A nanobody against a helical face of an AraC family regulator

The surface covered by this nanobody was a mostly helical face of an AraC family transcriptional regulator from Bacteroidota. A helix near the N terminus and a later helical stretch together presented a small hydrophobic patch, bordered by polar and charged side chains.

Target sequence: MMVSDTTVQQAAKYILENLDRRGLSVHEVARAVYISERQFYRHLKKTTGMTPYLFIQKIRLQEAKHLADEKAVDSIEELARSVGYTRADHFVHLFSRKFGRHPQDILDS

Starting nanobody sequence: QVQLVESGGALVQPGGSLRLSCAASGFLSDFLVARWYRQAPGKEREWVAGMKFSGGKTSYEDSVKGRFTISRDDARNTVYLQMNSLKPEDTAVYYCNVWVVNEYWGQGTQVTVSS

Co-folded model of the target and the binder:
Amino acid sequence: MMVSDTTVQQAAKYILENLDRRGLSVHEVARAVYISERQFYRHLKKTTGMTPYLFIQKIRLQEAKHLADEKAVDSIEELARSVGYTRADHFVHLFSRKFGRHPQDILDS
Amino acid sequence: QVQLVESGGALVQPGGSLRLSCAASGFLSDFLVARWYRQAPGKEREWVAGMKFSGGKTSYEDSVKGRFTISRDDARNTVYLQMNSLKPEDTAVYYCNVWVVNEYWGQGTQVTVSS
Repeated sequence: MMVSDTTVQQAAKYILENLDRRGLSVHEVARAVYISERQFYRHLKKTTGMTPYLFIQKIRLQEAKHLADEKAVDSIEELARSVGYTRADHFVHLFSRKFGRHPQDILDS
Repeated sequence: QVQLVESGGALVQPGGSLRLSCAASGFLSDFLVARWYRQAPGKEREWVAGMKFSGGKTSYEDSVKGRFTISRDDARNTVYLQMNSLKPEDTAVYYCNVWVVNEYWGQGTQVTVSS
């Protein structure tokens, strides 16, 4: 059974709405859109070229950039937590790799 | 094929108003998030306004609060930026940014506020 583009869109919506939850997992996202993890992996890879883990990471980092642009949080620690990271140093590493800027520089701009 | 086209940029006098449009075509699904950014000559692109389509939450950069309003027309798959009380410092190329499954950017529309 092929997973539709609508199913991947619903997964993206669920992830975006639940980013700050520590327990947000590939398993939970797949369940939320009524497919198996294997089906989710296969269709997401075909549609986006990404694994589910990397897809969630992409969404978290994109929302972190948005929050930083908005000045919606006061610190790197709050920024990381708002998008589901418990380790600020890990978050800073991922963010900086993706956007080419330290998140503090965006918050201070 | 997915395409975003901004329109509505123009030359206006200080105190004037403009409405920018970001029309989407080729999208099979609703937007999840829409944002407006702007870039003045020699400056970095900066965020202006955003909307999360689920729940309708909007947000604005401090210097435009009360003057700019982001809105949408789901039937036309279009996002708007209503800009009132325009000032010379609002002069910039304005960019539409939307998120569906991936992020998409328009090519920009020029807004010039000058006497």

Residues are numbered sequentially along each chain, without an antibody numbering scheme. In the starting design, the binder's L32 in CDR1 lay against target Q9, A12 and K13. From CDR3, W99 rested on target A12 and I59, and V101 on V8, Q9 and F55. The framework took part too, with Y37 and W47 meeting the region around target H66, D69 and E70. All structures and changes in binding described here were computed, and none was measured. Each variant was made from the best design so far, called the template.

The first swap, F31A in CDR1, scored below the starting design and was dropped. Neither side chain made a lasting contact with the target, but the binder's D30 traded its backbone hydrogen bond to target Q9 for simple packing, L32 left Q9, and V101 left target F55. The ring may have influenced how its neighbours sat in this template.

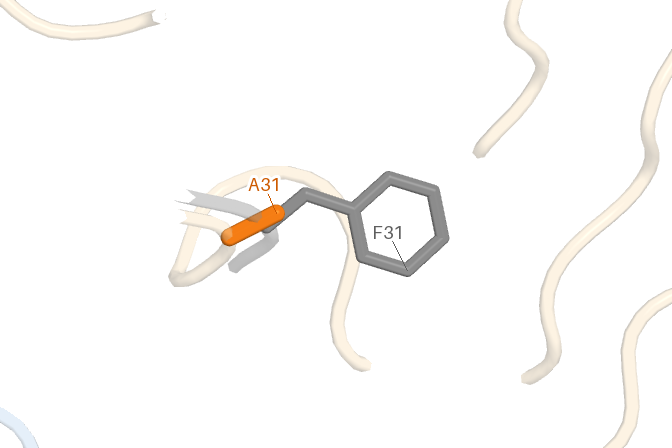
The binder's F31A swap, with the old side chain in gray and the new in orange; target residues, blue in the close-ups, are too distant to appear here. These views use one predicted model apiece and draw its polar contacts as dashes; the text goes by what most predictions agree on, which may be fewer bonds.

E103D in CDR3 gave a large predicted loss. The glutamate had only grazed target Q62, yet with a side chain one methylene shorter the nanobody could not be placed reliably on the target. So light a contact does not explain so large an effect.

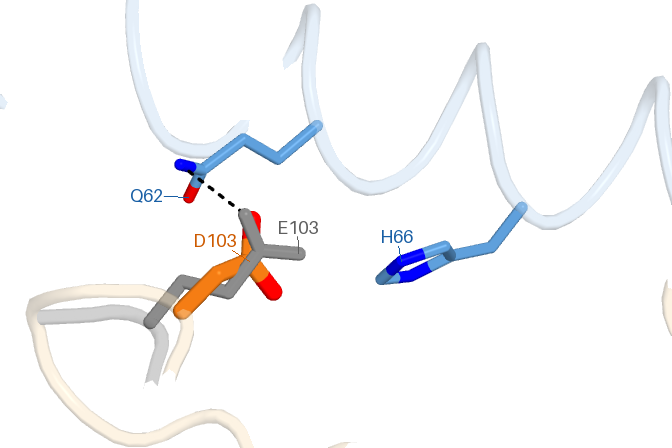
The binder's E103D swap beside target Q62 and H66.

With S54R in CDR2, the nanobody was a far poorer predicted binder. The serine had hydrogen-bonded to target E17, and the arginine variant had no dependable binding mode. Arginine might seem a natural partner for a glutamate, but target K13 lies one helical turn from E17, and a long cationic side chain may have been hard to accommodate beside it.

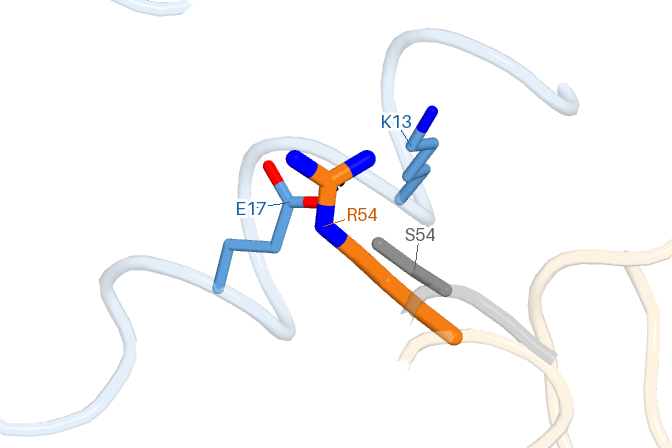
S54R on the binder, with target K13 and E17.

R35G in CDR1 scored far below the template. The arginine had both hydrogen-bonded to target H66 and lain against it, and without it no convincing complex emerged. Glycine offers no side chain and loosens the backbone, either of which could have contributed.

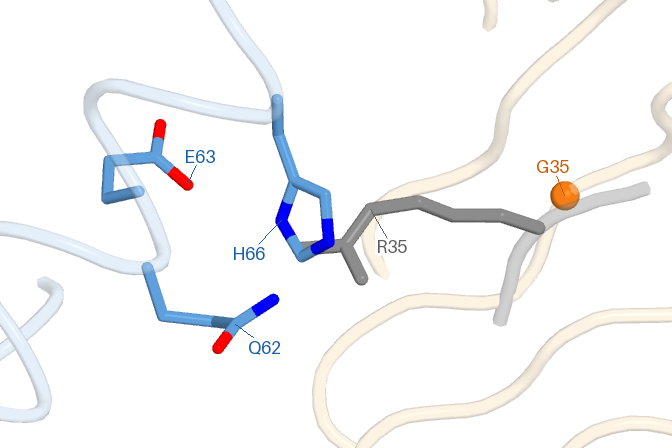
The binder's R35G swap near target Q62, E63 and H66.

The modelled interface improved with V33S in CDR1, and this variant became the template. The valine had brushed target L16, whereas the serine brushed H66. The more telling change was at the binder's W99, which gained packing against target E63 and H66. Perhaps the smaller neighbour allowed the tryptophan to settle more closely on that helix.

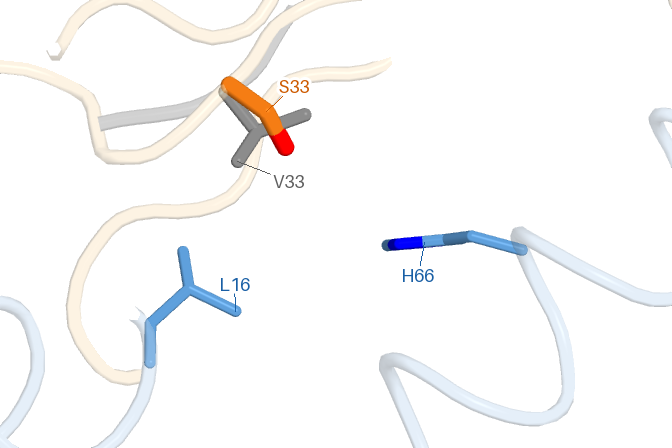
V33S on the binder, with target L16 and H66.

K52R in CDR2 brought a predicted gain and was carried forward. The lysine had formed a salt bridge with target E63; the arginine kept it and also paired with E70. These glutamates sit two turns apart on the same side of a helix, and the longer side chain with its broad guanidinium group was probably better able to span them.

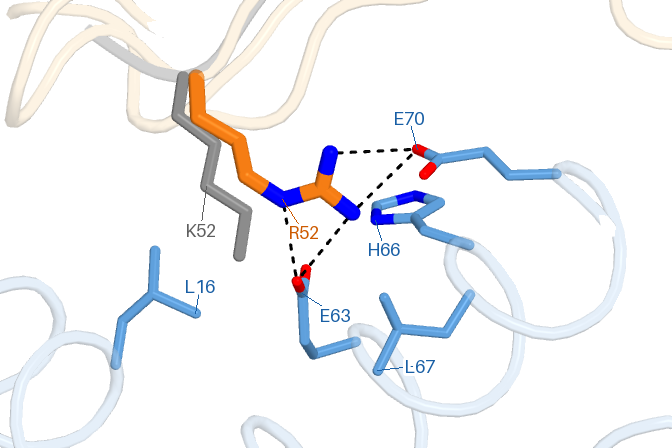
The binder's K52R swap among target L16, E63, H66, L67 and E70.

R52T, at the same position, was expected to be a much weaker binder. Threonine made no persistent contact, so the bridges to target E63 and E70 disappeared, as did the hydrogen bond from binder S54 to target E17. The binder's R35 picked up E70, evidently without making up the difference. Together with the lysine result, this suggested a need for both reach and positive charge.

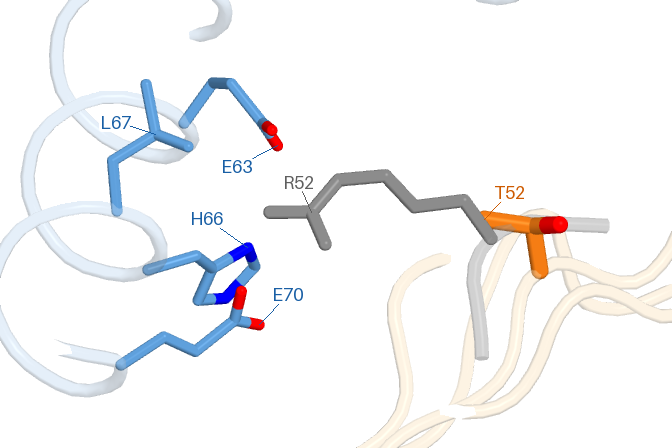
R52T on the binder, with target E63, H66, L67 and E70.

L32N in CDR1 scored about level with the template and was not kept. Leucine had by now been covering target A12, K13 and L16, and asparagine held only L16. Elsewhere, binder S29 left target Q9 and E103 lost a hydrogen bond to target Q62, while binder D30, R35 and V101 gained contacts with Q9, E70 and K58, respectively. These gains may have offset the lost hydrophobic packing.

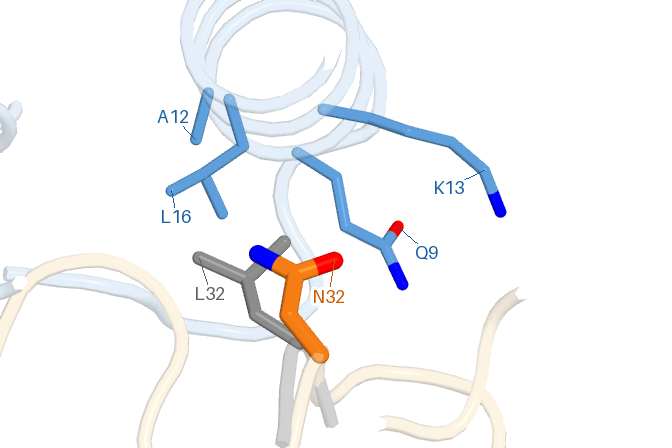
The binder's L32N swap opposite target Q9, A12, K13 and L16.

With L32Y/E103K, the modelled interface deteriorated sharply. The tyrosine lay on target L16 and E17, giving up A12 and K13. The lysine bonded to and lay against target H66 but lacked the glutamate's hydrogen bond to Q62. The whole nanobody shifted, its Y37 leaving target D69 and its R35 pairing with E63 and E70. Either the bulkier ring or the reversed charge could have displaced it, and this variant did not separate them.

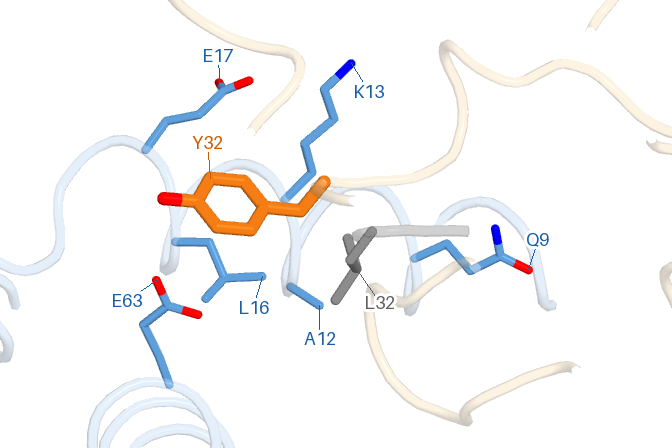
The binder's L32Y swap, with target Q9, A12, K13, L16, E17 and E63.

F31A/N102D was a better predicted binder, and both swaps entered the template. In CDR3, the hydrogen bond from N102 to target K58 became a salt bridge, since aspartate adds a complementary charge at almost the same size. In CDR1, the alanine gave up a marginal contact with target Q9, and D30 replaced S29 in packing against that glutamine. The salt bridge is a plausible explanation, as F31A alone had scored below the starting design. However, the template had changed since then and N102D was never tried alone, so the gain belongs to the pair.

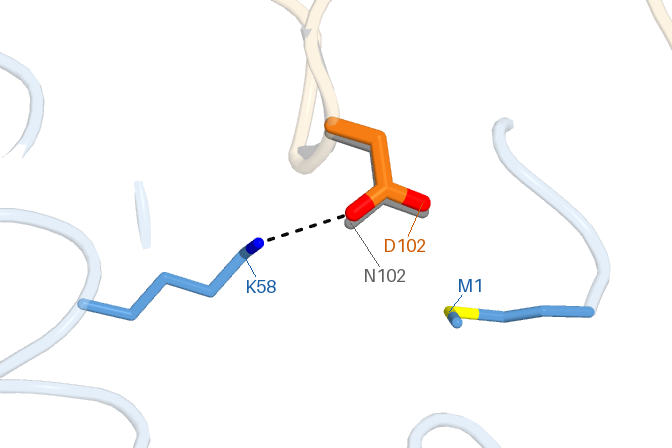
N102D on the binder, with target M1 and K58.

E103S produced a predicted loss. In this template the glutamate hydrogen-bonded to target Q62 and H66 and also leaned on Q62, whereas serine scarcely reached Q62. Binder D30 gained a hydrogen bond to target Q9, and S54 lost its packing on E17. The serine was probably too short to serve the glutamate's partners, and a need for a carboxylate of that length would also fit the aspartate and lysine variants.

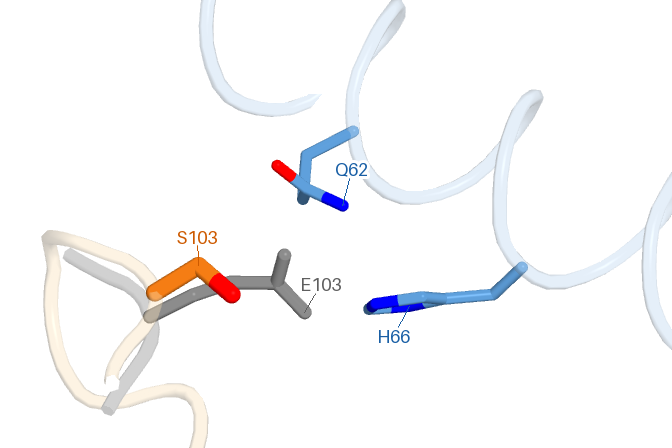
The binder's E103S swap beside target Q62 and H66.

S54L/G55N in CDR2 left predicted binding essentially unchanged, and the template stood. Leucine gave up the hydrogen bond to target E17 but lay across K13, L16 and E17, apparently an even exchange. Position 55 made no sustained contact as either glycine or asparagine.

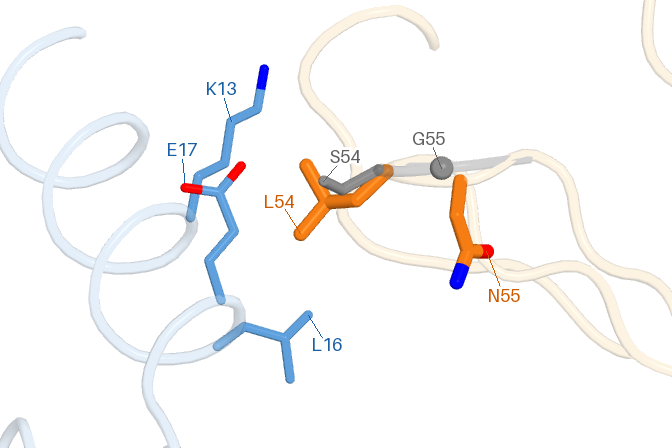
S54L/G55N on the binder, with target K13, L16 and E17.

D30N in CDR1 gave neither a predicted gain nor a loss. The asparagine still rested against target Q9, although the backbone hydrogen bond to that residue was gone. Neither this bond nor the negative charge seemed to contribute much.

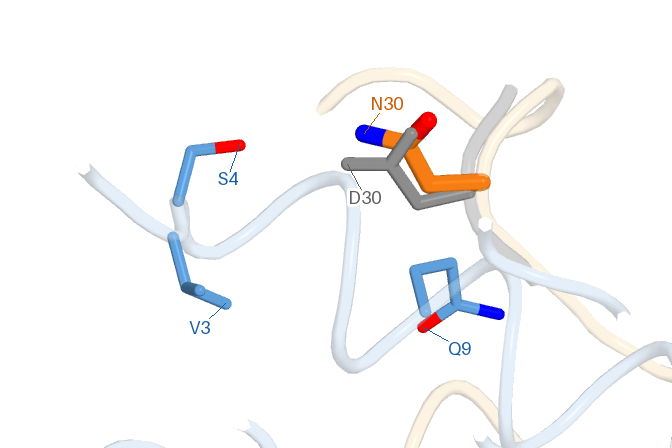
The binder's D30N swap near target V3, S4 and Q9.

The CDR1 pair D30E/L32S scored below the template. The glutamate only skimmed target V3 and Q9, losing the packing and backbone bond made with aspartate. The serine retained just a trace of contact with L16, where leucine had covered A12, K13 and L16. Binder S54 also lost its hydrogen bond to target E17. Loosening several holds on the N-terminal helix at once probably did the damage, though neither swap can be blamed individually.

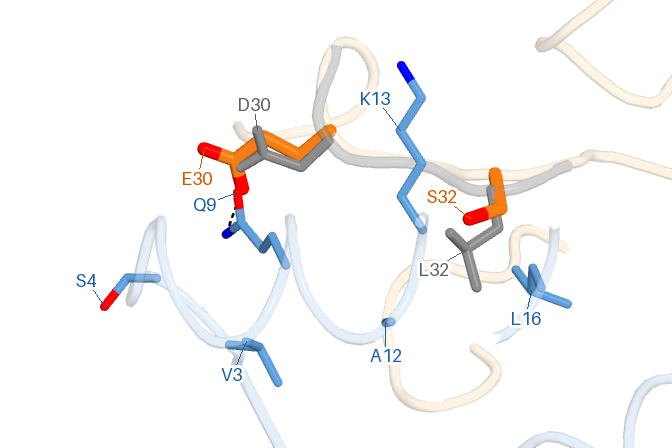
D30E/L32S on the binder, with target V3, S4, Q9, A12, K13 and L16.

S54L on its own scored on a par with the template and was not adopted. Again, packing on target K13, L16 and E17 replaced the hydrogen bond to E17, so G55N had apparently masked nothing. Because leucine was tolerated, the earlier loss with arginine more likely reflected its charge or length than the missing serine hydroxyl.

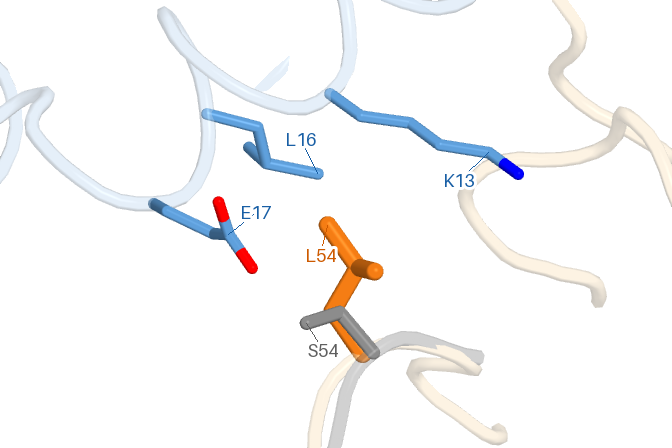
The binder's S54L swap against target K13, L16 and E17.

D30N/N97S made no appreciable difference to predicted binding. N30 again lay against target Q9 without the backbone bond, and in CDR3 the serine lost the faint contact that N97 had with target H66. Binder R35 gained a salt bridge to target E70, perhaps balancing the loss of S54's packing on E17 and E103's hydrogen bond to Q62. Neither swap was kept.

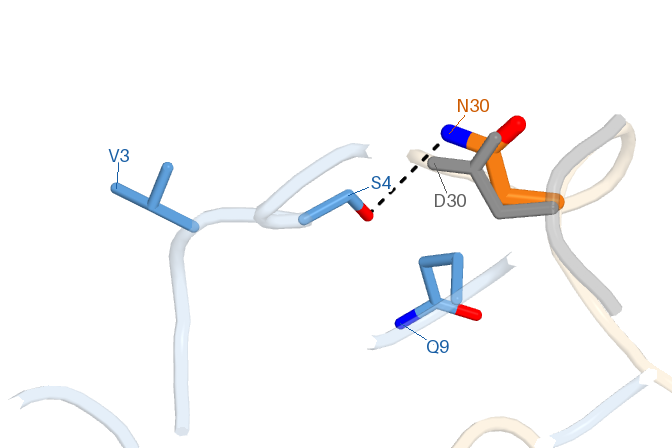
D30N on the binder, with target V3, S4 and Q9.

With F27L in CDR1, the modelled interface was no better and no worse. Neither phenylalanine nor leucine stayed in contact with the target, which probably explains the indifference, and the template was retained.

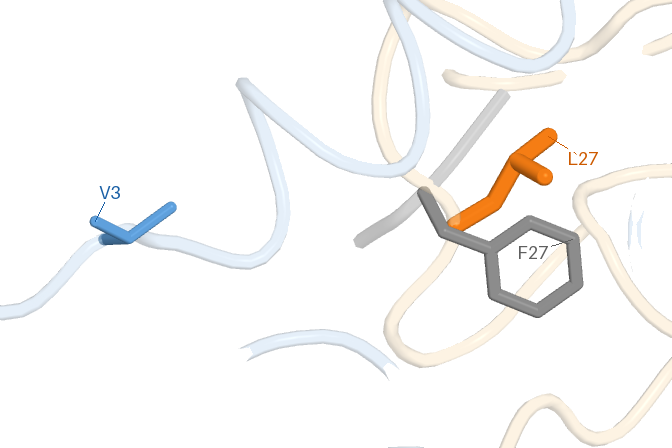
The binder's F27L swap, with target V3.

The best design overall was F31A/V33S/K52R/N102D. It was a far better predicted binder than the starting nanobody, and its modelled interface was well defined.

Final sequence: QVQLVESGGALVQPGGSLRLSCAASGFLSDALSARWYRQAPGKEREWVAGMRFSGGKTSYEDSVKGRFTISRDDARNTVYLQMNSLKPEDTAVYYCNVWVVDEYWGQGTQVTVSS

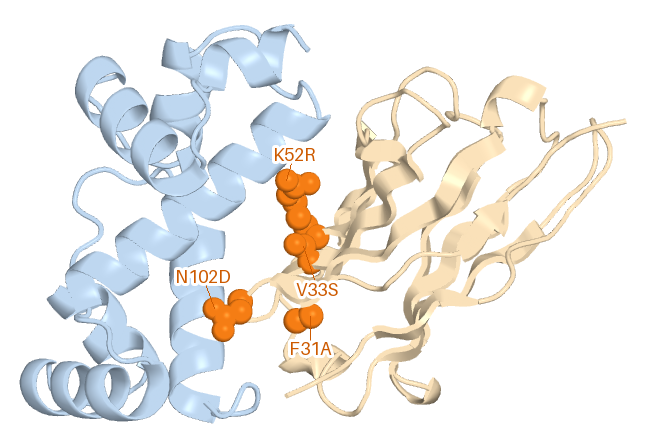
The final complex, with the target in pale blue, the binder in pale orange and the side chains of F31A/V33S/K52R/N102D as orange spheres.

The predictions favored a hydrophobic centre surrounded by polar side chains of suitable charge and length. In the final model, binder W99 lay on target L16, I59, Q62, E63 and H66, V101 on F55, and L32 on the N-terminal helix, while framework Y37 and W47 covered the D69 and E70 region. Of these binder residues only L32 was varied, so the case for the others rests on contacts alone. Around them, the preferred side chains were arginine at 52 to span target E63 and E70, arginine at 35 against H66, and glutamate at 103 to reach Q62 and H66. Serine was favored over valine at 33, and aspartate at 102, facing target K58, was favored in combination with alanine at 31.

There was latitude elsewhere on the binder, which accepted leucine at 27 or 54 and asparagine at 30 or 32 with little predicted change. The predictions argued against removing the arginines at 35 and 52, shortening E103, placing arginine at 54, or making F31A alone in the starting design. They also disfavored the pairs L32Y/E103K, which shifted the nanobody, and D30E/L32S, which thinned its contact with the target's N-terminal helix.